Student: How does a binder grip a surface where greasy side chains lie among charged ones? It has to cover the hydrocarbon without stranding a charge away from water. My target is 6,7-dimethyl-8-ribityllumazine synthase from Bacteroidota, and my binder is a nanobody.

Target: MATSLKNLSSTNLKVGKAAKKFSIGLVVADWNPEITHSMRDAAIDFLKAQGLKATQITCVPVPGTFELPLAAQWMAEQKKIDAVIAIGCVIQGETRHFDFICSACAQGITEVGLKTNKPIIFGVLTTDNLKQAKERAGGKHGNKGIEAADTALKMLLLKDSSALK

Starting nanobody: QVQLQESGGGSVQAGGSLTLSCAASGYNFRFFAIGWFRQAPGKENEGVAAISSIIGRTTYADSVKGRFTISRDNAKDTVYLRMNSLKPEDTAIYYCASGLVFTLKAERYDYWGQGTQVTVSS

Modelled complex:
């Protein structure tokens, strides 16, 4: 029973009334859209289930995963945006372009968060094949988009906490 | 608060034209996809046309392709549905809706107008 619960969608987060004050941006890569749009939709649905209205969410597309850090920066520089979820999918090819894209995106997302002093969540699947990506975008391992949205809200609650003041 | 108000409905003979407008207020309109939906008596809500928020991509139900054109004016916070070559089958209440994702699926839309009647007589 417990071993079958390794799932990206598992959470017992309850944001409560704090949801009214959060505004979240999503930047979504269009490359591998069957995967990234599933993650996007699940993240949006999770945020709404936590009490965010659609007007508290801003969702924009970018061509691919490599464009995520700069688009996240543009989003995060808007004063009304409290956190950004970057959504992408990179599937291993026959060359080493996979490693460069994944590293550049991960480093770039980290730098944007530190530069803007806002949670910028790495919601990017990096898998060996499409089957593994599908399993984590609504398949048997849950949805990475939900995990990313859950993380964004937890980071906002942490930042809002009096313990860090 | 989000408000959507349709206008431009009415009665027209088959083969005629109408243009519907949807005025939006109370939110950042340019970041939302806008859809037009219709409901004929005794039928389920049907997606007619949708337009995306950023690039302004459009999609249409097969039943209206080539006859209907959706457009948006972000400076006026308004979306339009130009309906040409109208058929009696186009008779319905037409609704505009606002949502975060570009689709003809009504369940993805968060804010809805009150509707405007379009009647096409033979």
């Amino acid at each position: 029973m417990a071993t079958s619960l390794k799932n990206l969608s598992s959470t017992n987060l309850k944001v409560g009334k704090a949801a009214k004050k959060f505004s979240i941006g999503l930047v979504v890569a269009d490359w591998n859209p069957e995967i990234t749009h599933s993650m996007r939709d699940a993240a949006i649905d999770f945020l709404k289930a936590q009490g965010l209205k659609a007007t508290q969410i801003t969702c924009v597309p970018v061509p691919g995963t490599f464009e995520l850090p700069l688009a996240a920066q543009w989003m995060a520089e808007q004063k009304k945006i409290d956190a950004v979820i970057a959504i992408g999918c990179v599937i291993q090819g026959e060359t080493r372009h996979f490693d460069f894209i994944c590293s550049a995106c991960a480093q770039g997302i980290t730098e944007v968060g530190l530069k803007t002093n806002k949670p910028i969540i790495f919601g990017v699947l990096t898998t060996d094949n499409l089957k593994q990506a599908k399993e984590r975008a609504g398949g048997k391992h849950g949805n990475k988009g939900i995990e990313a949205a859950d993380t964004a809200l937890k980071m906002l609650l942490l930042k809002d906490s009096s313990a860090l003041k | 608060q989000v408000q959507l108000q349709e206008s431009g409905g009415g009665s027209v003979q088959a083969g005629g034209s109408l243009t519907l407008s949807c005025a939006a207020s109370g939110y950042n309109f340019r970041f939302f996809a806008i859809g037009w939906f219709r409901q004929a008596p005794g039928k389920e809500n049907e997606g007619v046309a949708a337009i995306s928020s950023i690039i302004g991509r459009t999609t249409y139900a097969d039943s209206v392709k080539g006859r209907f054109t959706i457009s948006r004016d972000n400076a006026k916070d308004t979306v339009y549905l130009r309906m040409n070559s109208l058929k009696p089958e186009d008779t319905a209440i037409y609704y505009c809706a606002s949502g975060l994702v570009f689709t003809l699926k009504a369940e993805r839309y968060d804010y809805w107008g009150q509707g405007t009647q379009v009647t096409v007589s033979s």

Tutor: The site spans helical residues, a strand and nearby loops. Numbering runs sequentially along each chain, with no antibody scheme. All structures and outcomes here are computed, not measured. Each variant is compared with the reference, the best design so far.

Student: Does F32Y+L100Y+Y111H improve affinity?

Tutor: No, predicted affinity drops sharply. In the reference, the binder's Phe32 in CDR1 and Tyr111 in CDR3 lie against the target's Ala54 and Thr55, while CDR3's Leu100 meets the target's Ile44, Ala54 and Ile57. The variant has no reliable placement. Added bulk and polarity may disturb this largely nonpolar patch, but no single change can be blamed.

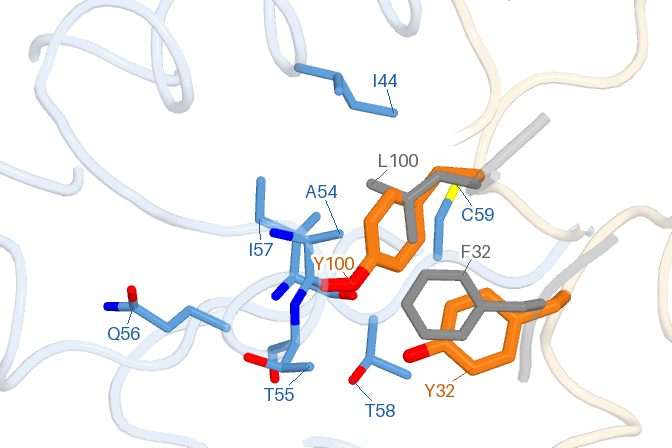
L100Y and F32Y near target Ile44, Ala54, Thr55 and Ile57, with old side chains gray, new ones orange and target residues blue. In every panel, a dashed line is a polar contact in that particular model; some don't hold up in repeat predictions, and the text doesn't count them.

Student: V101S+D110N+Y111V, all in CDR3: good idea or bad?

Tutor: Bad idea; predicted binding falls steeply. The binder's Val101 rests against target Arg40, and its Asp110 forms a salt bridge with target Lys48. The variant gives up that negative charge and the ring over target Ala54 and Thr55. It cannot be docked with confidence, so its new contacts are unknown.

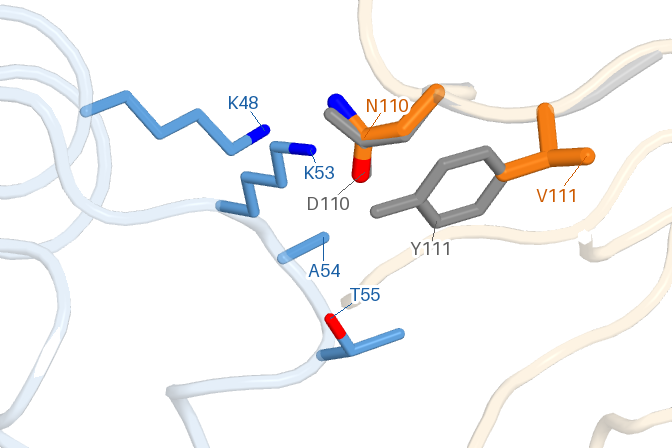
D110N and Y111V, overlaid on the reference pose, near target Lys48, Ala54 and Thr55.

Student: What's the likely effect of N28D+F31L+S53N?

Tutor: Likely a gain in binding, and this becomes the reference. In CDR2, Ser53 has no lasting contact, but Asn53 hydrogen-bonds to the backbone of target Cys59. Its longer amide plausibly reaches the strand better. In CDR1, Leu31 keeps Phe31's contact with target Thr58 but gives up Val60, and Asp28 just grazes target Lys80. The hydrogen bond is an attractive explanation, though it isn't isolated.

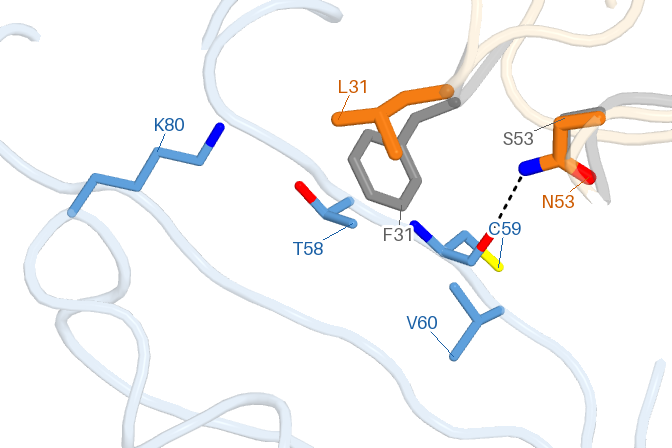
F31L and S53N beside target Thr58, Cys59, Val60 and Lys80.

Student: Weaker or stronger with I34M+I54V?

Tutor: Neither, as predicted, so the reference stays. The binder's residue 34 makes no steady target contact in either form. In CDR2, Val54 touches target Pro61 as well as the Val60 that Ile54 meets. Meanwhile the binder's Leu31 loses target Thr58, so the gain and loss may cancel.

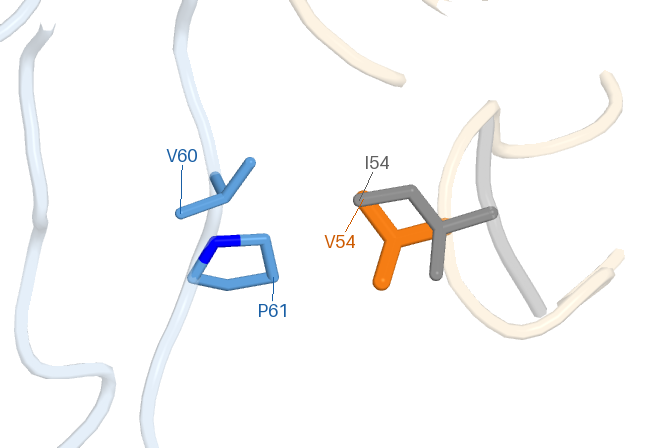
I54V next to target Val60 and Pro61.

Student: Does R108K+D110E improve affinity?

Tutor: No, modelled affinity drops, although the charges are preserved. CDR3's Arg108 lies against Asp41 on the target's helix and forms salt bridges with Asp41 and Asp45. Lys108 keeps only the bridge to Asp41, whereas Glu110 retains Asp110's contacts with target Lys48 and Ala54. I suspect the lysine, since arginine's broad guanidinium can span neighboring carboxylates more easily than a compact amino group can.

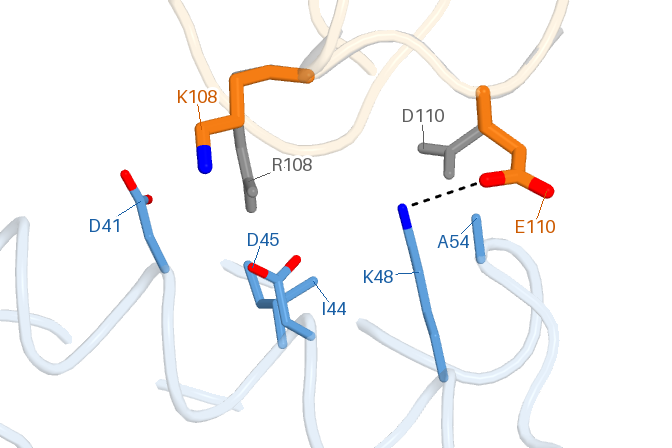
R108K and D110E facing target Asp41, Asp45, Lys48 and Ala54.

Student: Is L31F+V101N+R108L a good idea?

Tutor: A bad one, with a large predicted loss. Several contacts do appear: the binder's Phe31 regains target Val60, Tyr27 settles on target Thr55, and Asp28 pairs with target Lys80. Its Asn101 trades packing on target Arg40 for a hydrogen bond to Asp41. But Leu108 no longer engages the target, and the additions apparently cannot make up for arginine's lost salt bridges.

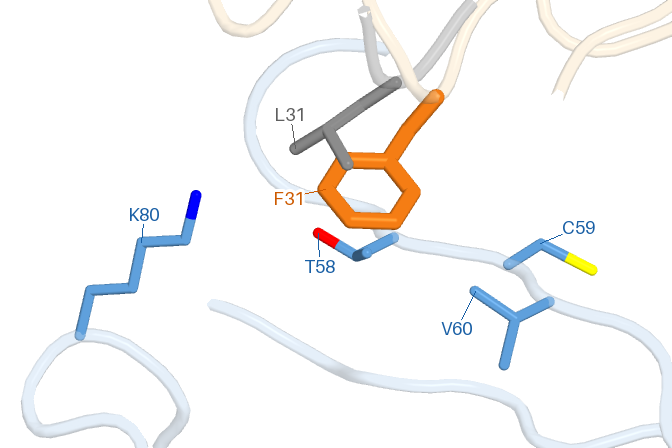
L31F near target Thr58, Cys59, Val60 and Lys80.

Student: What should I expect from V101T+D110V?

Tutor: Likely a large loss in binding, with no dependable pose. Threonine resembles valine in shape but puts a hydroxyl where the binder meets target Arg40. Valine at 110 cannot pair with target Lys48. Either mismatch could be responsible.

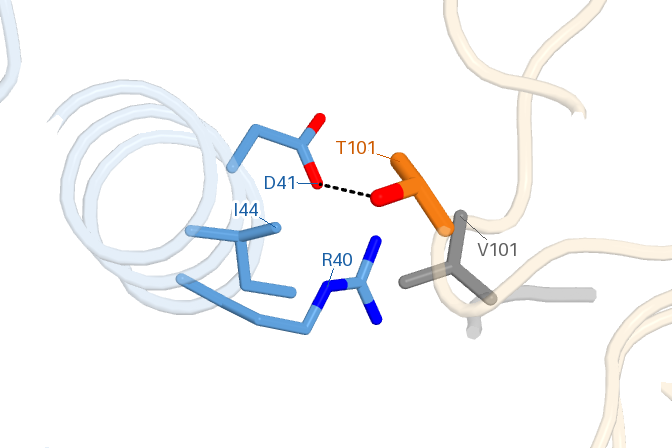
V101T beside target Arg40, Asp41 and Ile44.

Student: Weaker or stronger with Y27W+L31F+D110Y?

Tutor: Much weaker, by prediction. In the reference, the binder's Tyr27 only brushes target Thr55, and Leu31 sits on target Thr58. The variant enlarges both and removes the acid facing target Lys48. No convincing complex emerges, so crowding and charge loss can't be told apart.

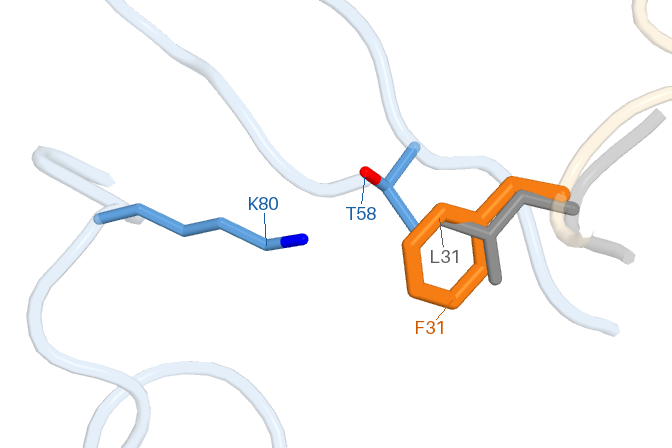
L31F, overlaid on the reference pose, near target Thr58 and Lys80.

Student: Does I54V+I55Y improve affinity?

Tutor: Yes, predicted affinity improves, and both CDR2 changes carry forward. Val54 again adds target Pro61 to its contact with Val60. The binder's Ile55 has no stable partner, but Tyr55 also lies against Pro61, and aromatic faces often suit proline rings. Since I54V brings no net gain alongside I34M, the tyrosine is the likelier contributor, although it may need the valine.

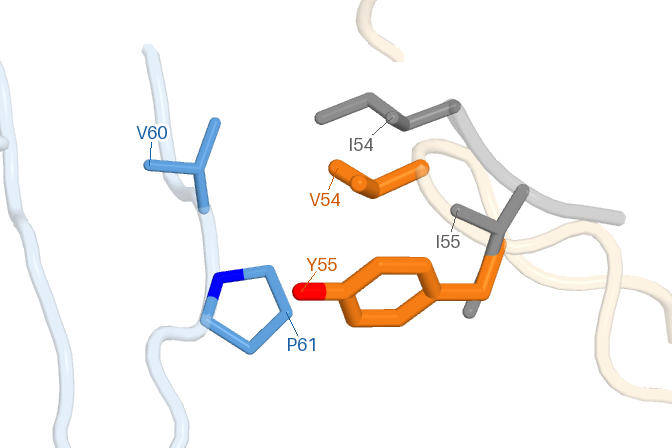
I54V and I55Y beside target Val60 and Pro61.

Student: L31G+R57H: good idea or bad?

Tutor: Neither, really. Computed binding holds steady, and the reference stays. Gly31 loses the binder's contact with target Thr58, and His57 loses the salt bridge that CDR2's Arg57 makes with Asp30 in a target loop. These contacts seem dispensable here, perhaps because water readily replaces them.

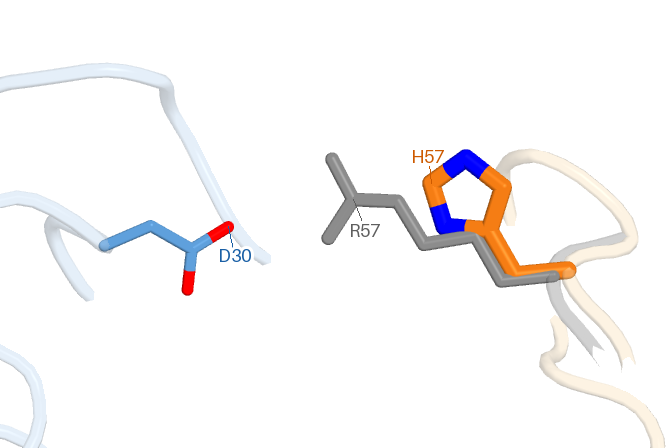
R57H near target Asp30.

Student: What's the likely effect of Y55W+L100F+V101Q?

Tutor: Likely a heavy loss in binding. Larger side chains replace the binder's Tyr55 on target Pro61, Leu100 among target Ile44, Ala54 and Ile57, and Val101 on target Arg40. The variant finds no trustworthy position. Overcrowding is plausible, but I can't say where.

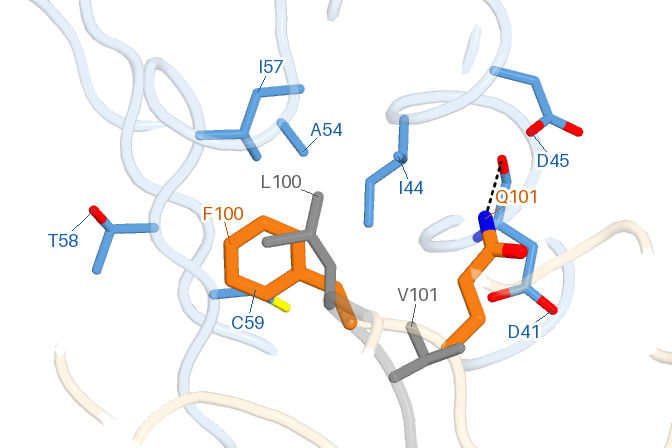
L100F and V101Q near target Asp41, Ile44, Ala54 and Ile57.

Student: Weaker or stronger with Y55R+R108K?

Tutor: Weaker in the prediction. The binder's Arg55 doesn't keep tyrosine's contact with target Pro61. Lys108 again bridges to target Asp41 alone, losing Asp45. That recurring loss supports arginine at 108, though the missing ring may cost something too.

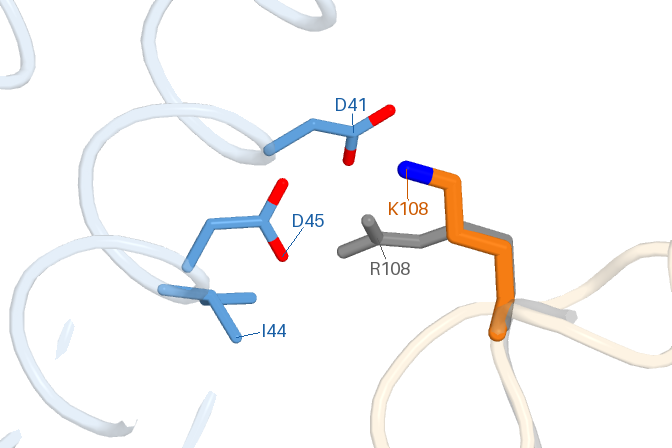
R108K facing target Asp41, Ile44 and Asp45.

Student: Does L100F+R108Y improve affinity?

Tutor: No, expected affinity falls a long way, and the pose becomes uncertain. Phenylalanine is hydrophobic like leucine, but its flat ring may fit poorly among target Ile44, Ala54 and Ile57. Tyrosine, meanwhile, offers no positive charge to target Asp41 and Asp45.

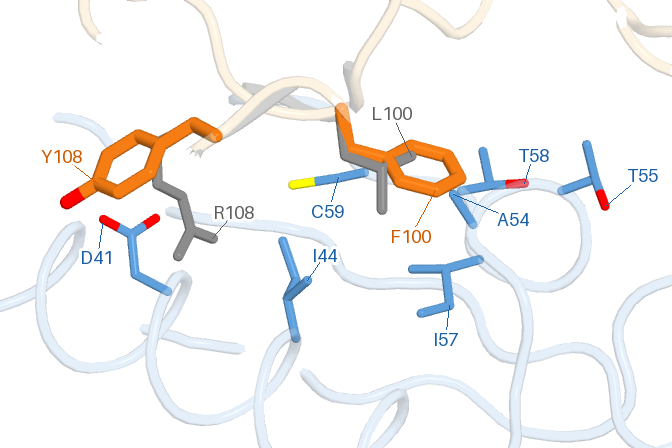
R108Y and L100F, overlaid on the reference pose, near target Asp41, Ile44, Ala54 and Ile57.

Student: Is Y55Q+Y111R a good idea or a bad one?

Tutor: Bad; modelled binding drops greatly, and the variant's placement is unresolved. The binder loses the ring on target Pro61 and the ring over target Ala54 and Thr55. Flexible polar chains are probably poor substitutes on these uncharged surfaces.

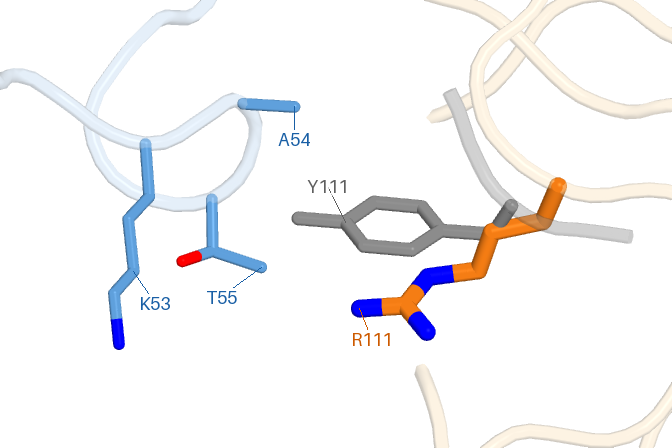
Y111R near target Lys53, Ala54 and Thr55.

Student: What's the likely effect of R30K+F102G?

Tutor: Likely a gain in binding, making this the new reference. Neither position 30 in CDR1 nor 102 in CDR3 holds a steady target contact, before or after, so the contacts don't explain it. Glycine might let CDR3 settle more comfortably, but that is speculation.

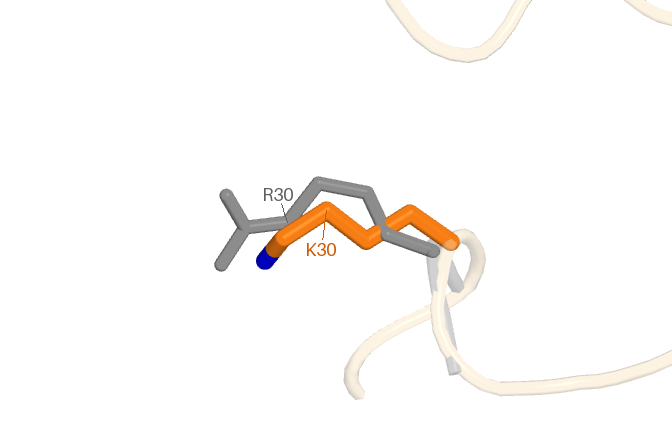
R30K, with no target residue close enough to draw.

Student: Weaker or stronger with L31G+L100A?

Tutor: Predicted to be far weaker. The binder's Gly31 loses target Thr58, and Ala100 only skims target Ile44 and Cys59, where leucine nestles against Ile44, Ala54 and Ile57. A new salt bridge from binder Asp28 to target Lys80 doesn't rescue it. Because L31G is tolerated alongside R57H, the space left by shrinking Leu100 is the likelier cause.

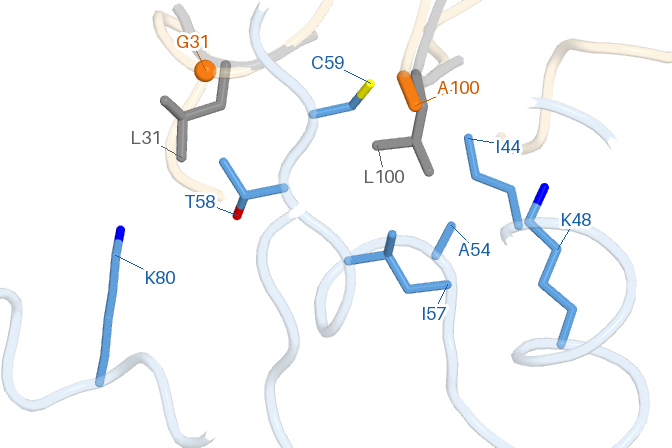
L100A and L31G near target Ile44, Ala54, Ile57, Thr58, Cys59 and Lys80.

Student: Which design comes out best overall?

Tutor: The one carrying N28D+R30K+F31L+S53N+I54V+I55Y+F102G. Its predicted binding is far better than the start's, and its interface is modelled with confidence.

Final nanobody: QVQLQESGGGSVQAGGSLTLSCAASGYDFKLFAIGWFRQAPGKENEGVAAISNVYGRTTYADSVKGRFTISRDNAKDTVYLRMNSLKPEDTAIYYCASGLVGTLKAERYDYWGQGTQVTVSS

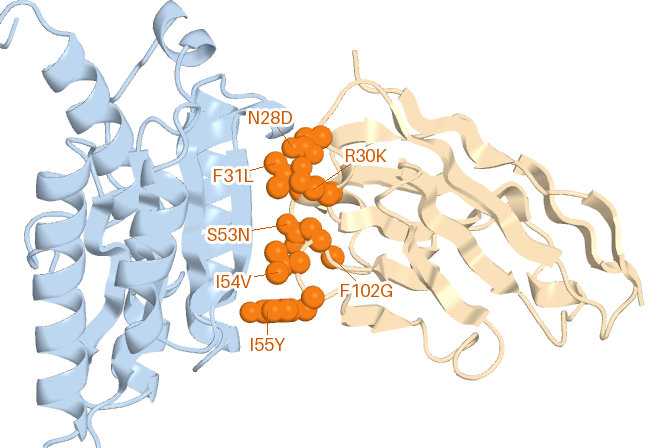
The final complex, with the target pale blue, the binder pale orange and side chains that differ from the start as orange spheres.

Student: So what does this target want from a binder?

Tutor: The predictions favor a hydrophobic center supported by matched charges, with the caveat that changes come in groups, so each position's role is inferred. In CDR3, they favor a medium aliphatic side chain, Leu100, against target Ile44, Ala54 and Ile57, and a small nonpolar Val101 against target Arg40. Beside these, Arg108 spans target Asp41 and Asp45, and an acid at 110 answers target Lys48. The binder's aromatic Phe32 and Tyr111 cover target Ala54 and Thr55.

Along the strand, the predictions favor CDR2's Asn53 bonding to the backbone of target Cys59, Val54 on target Val60 and Pro61, and Tyr55 on that same proline. The binder's positions 31 and 57 look more forgiving, and the best design has glycine at 102. They argue against rings or alanine at 100, polar residues at 101, removing the charge at 110, and replacing Tyr111 or Arg108, even when the latter keeps its charge as lysine.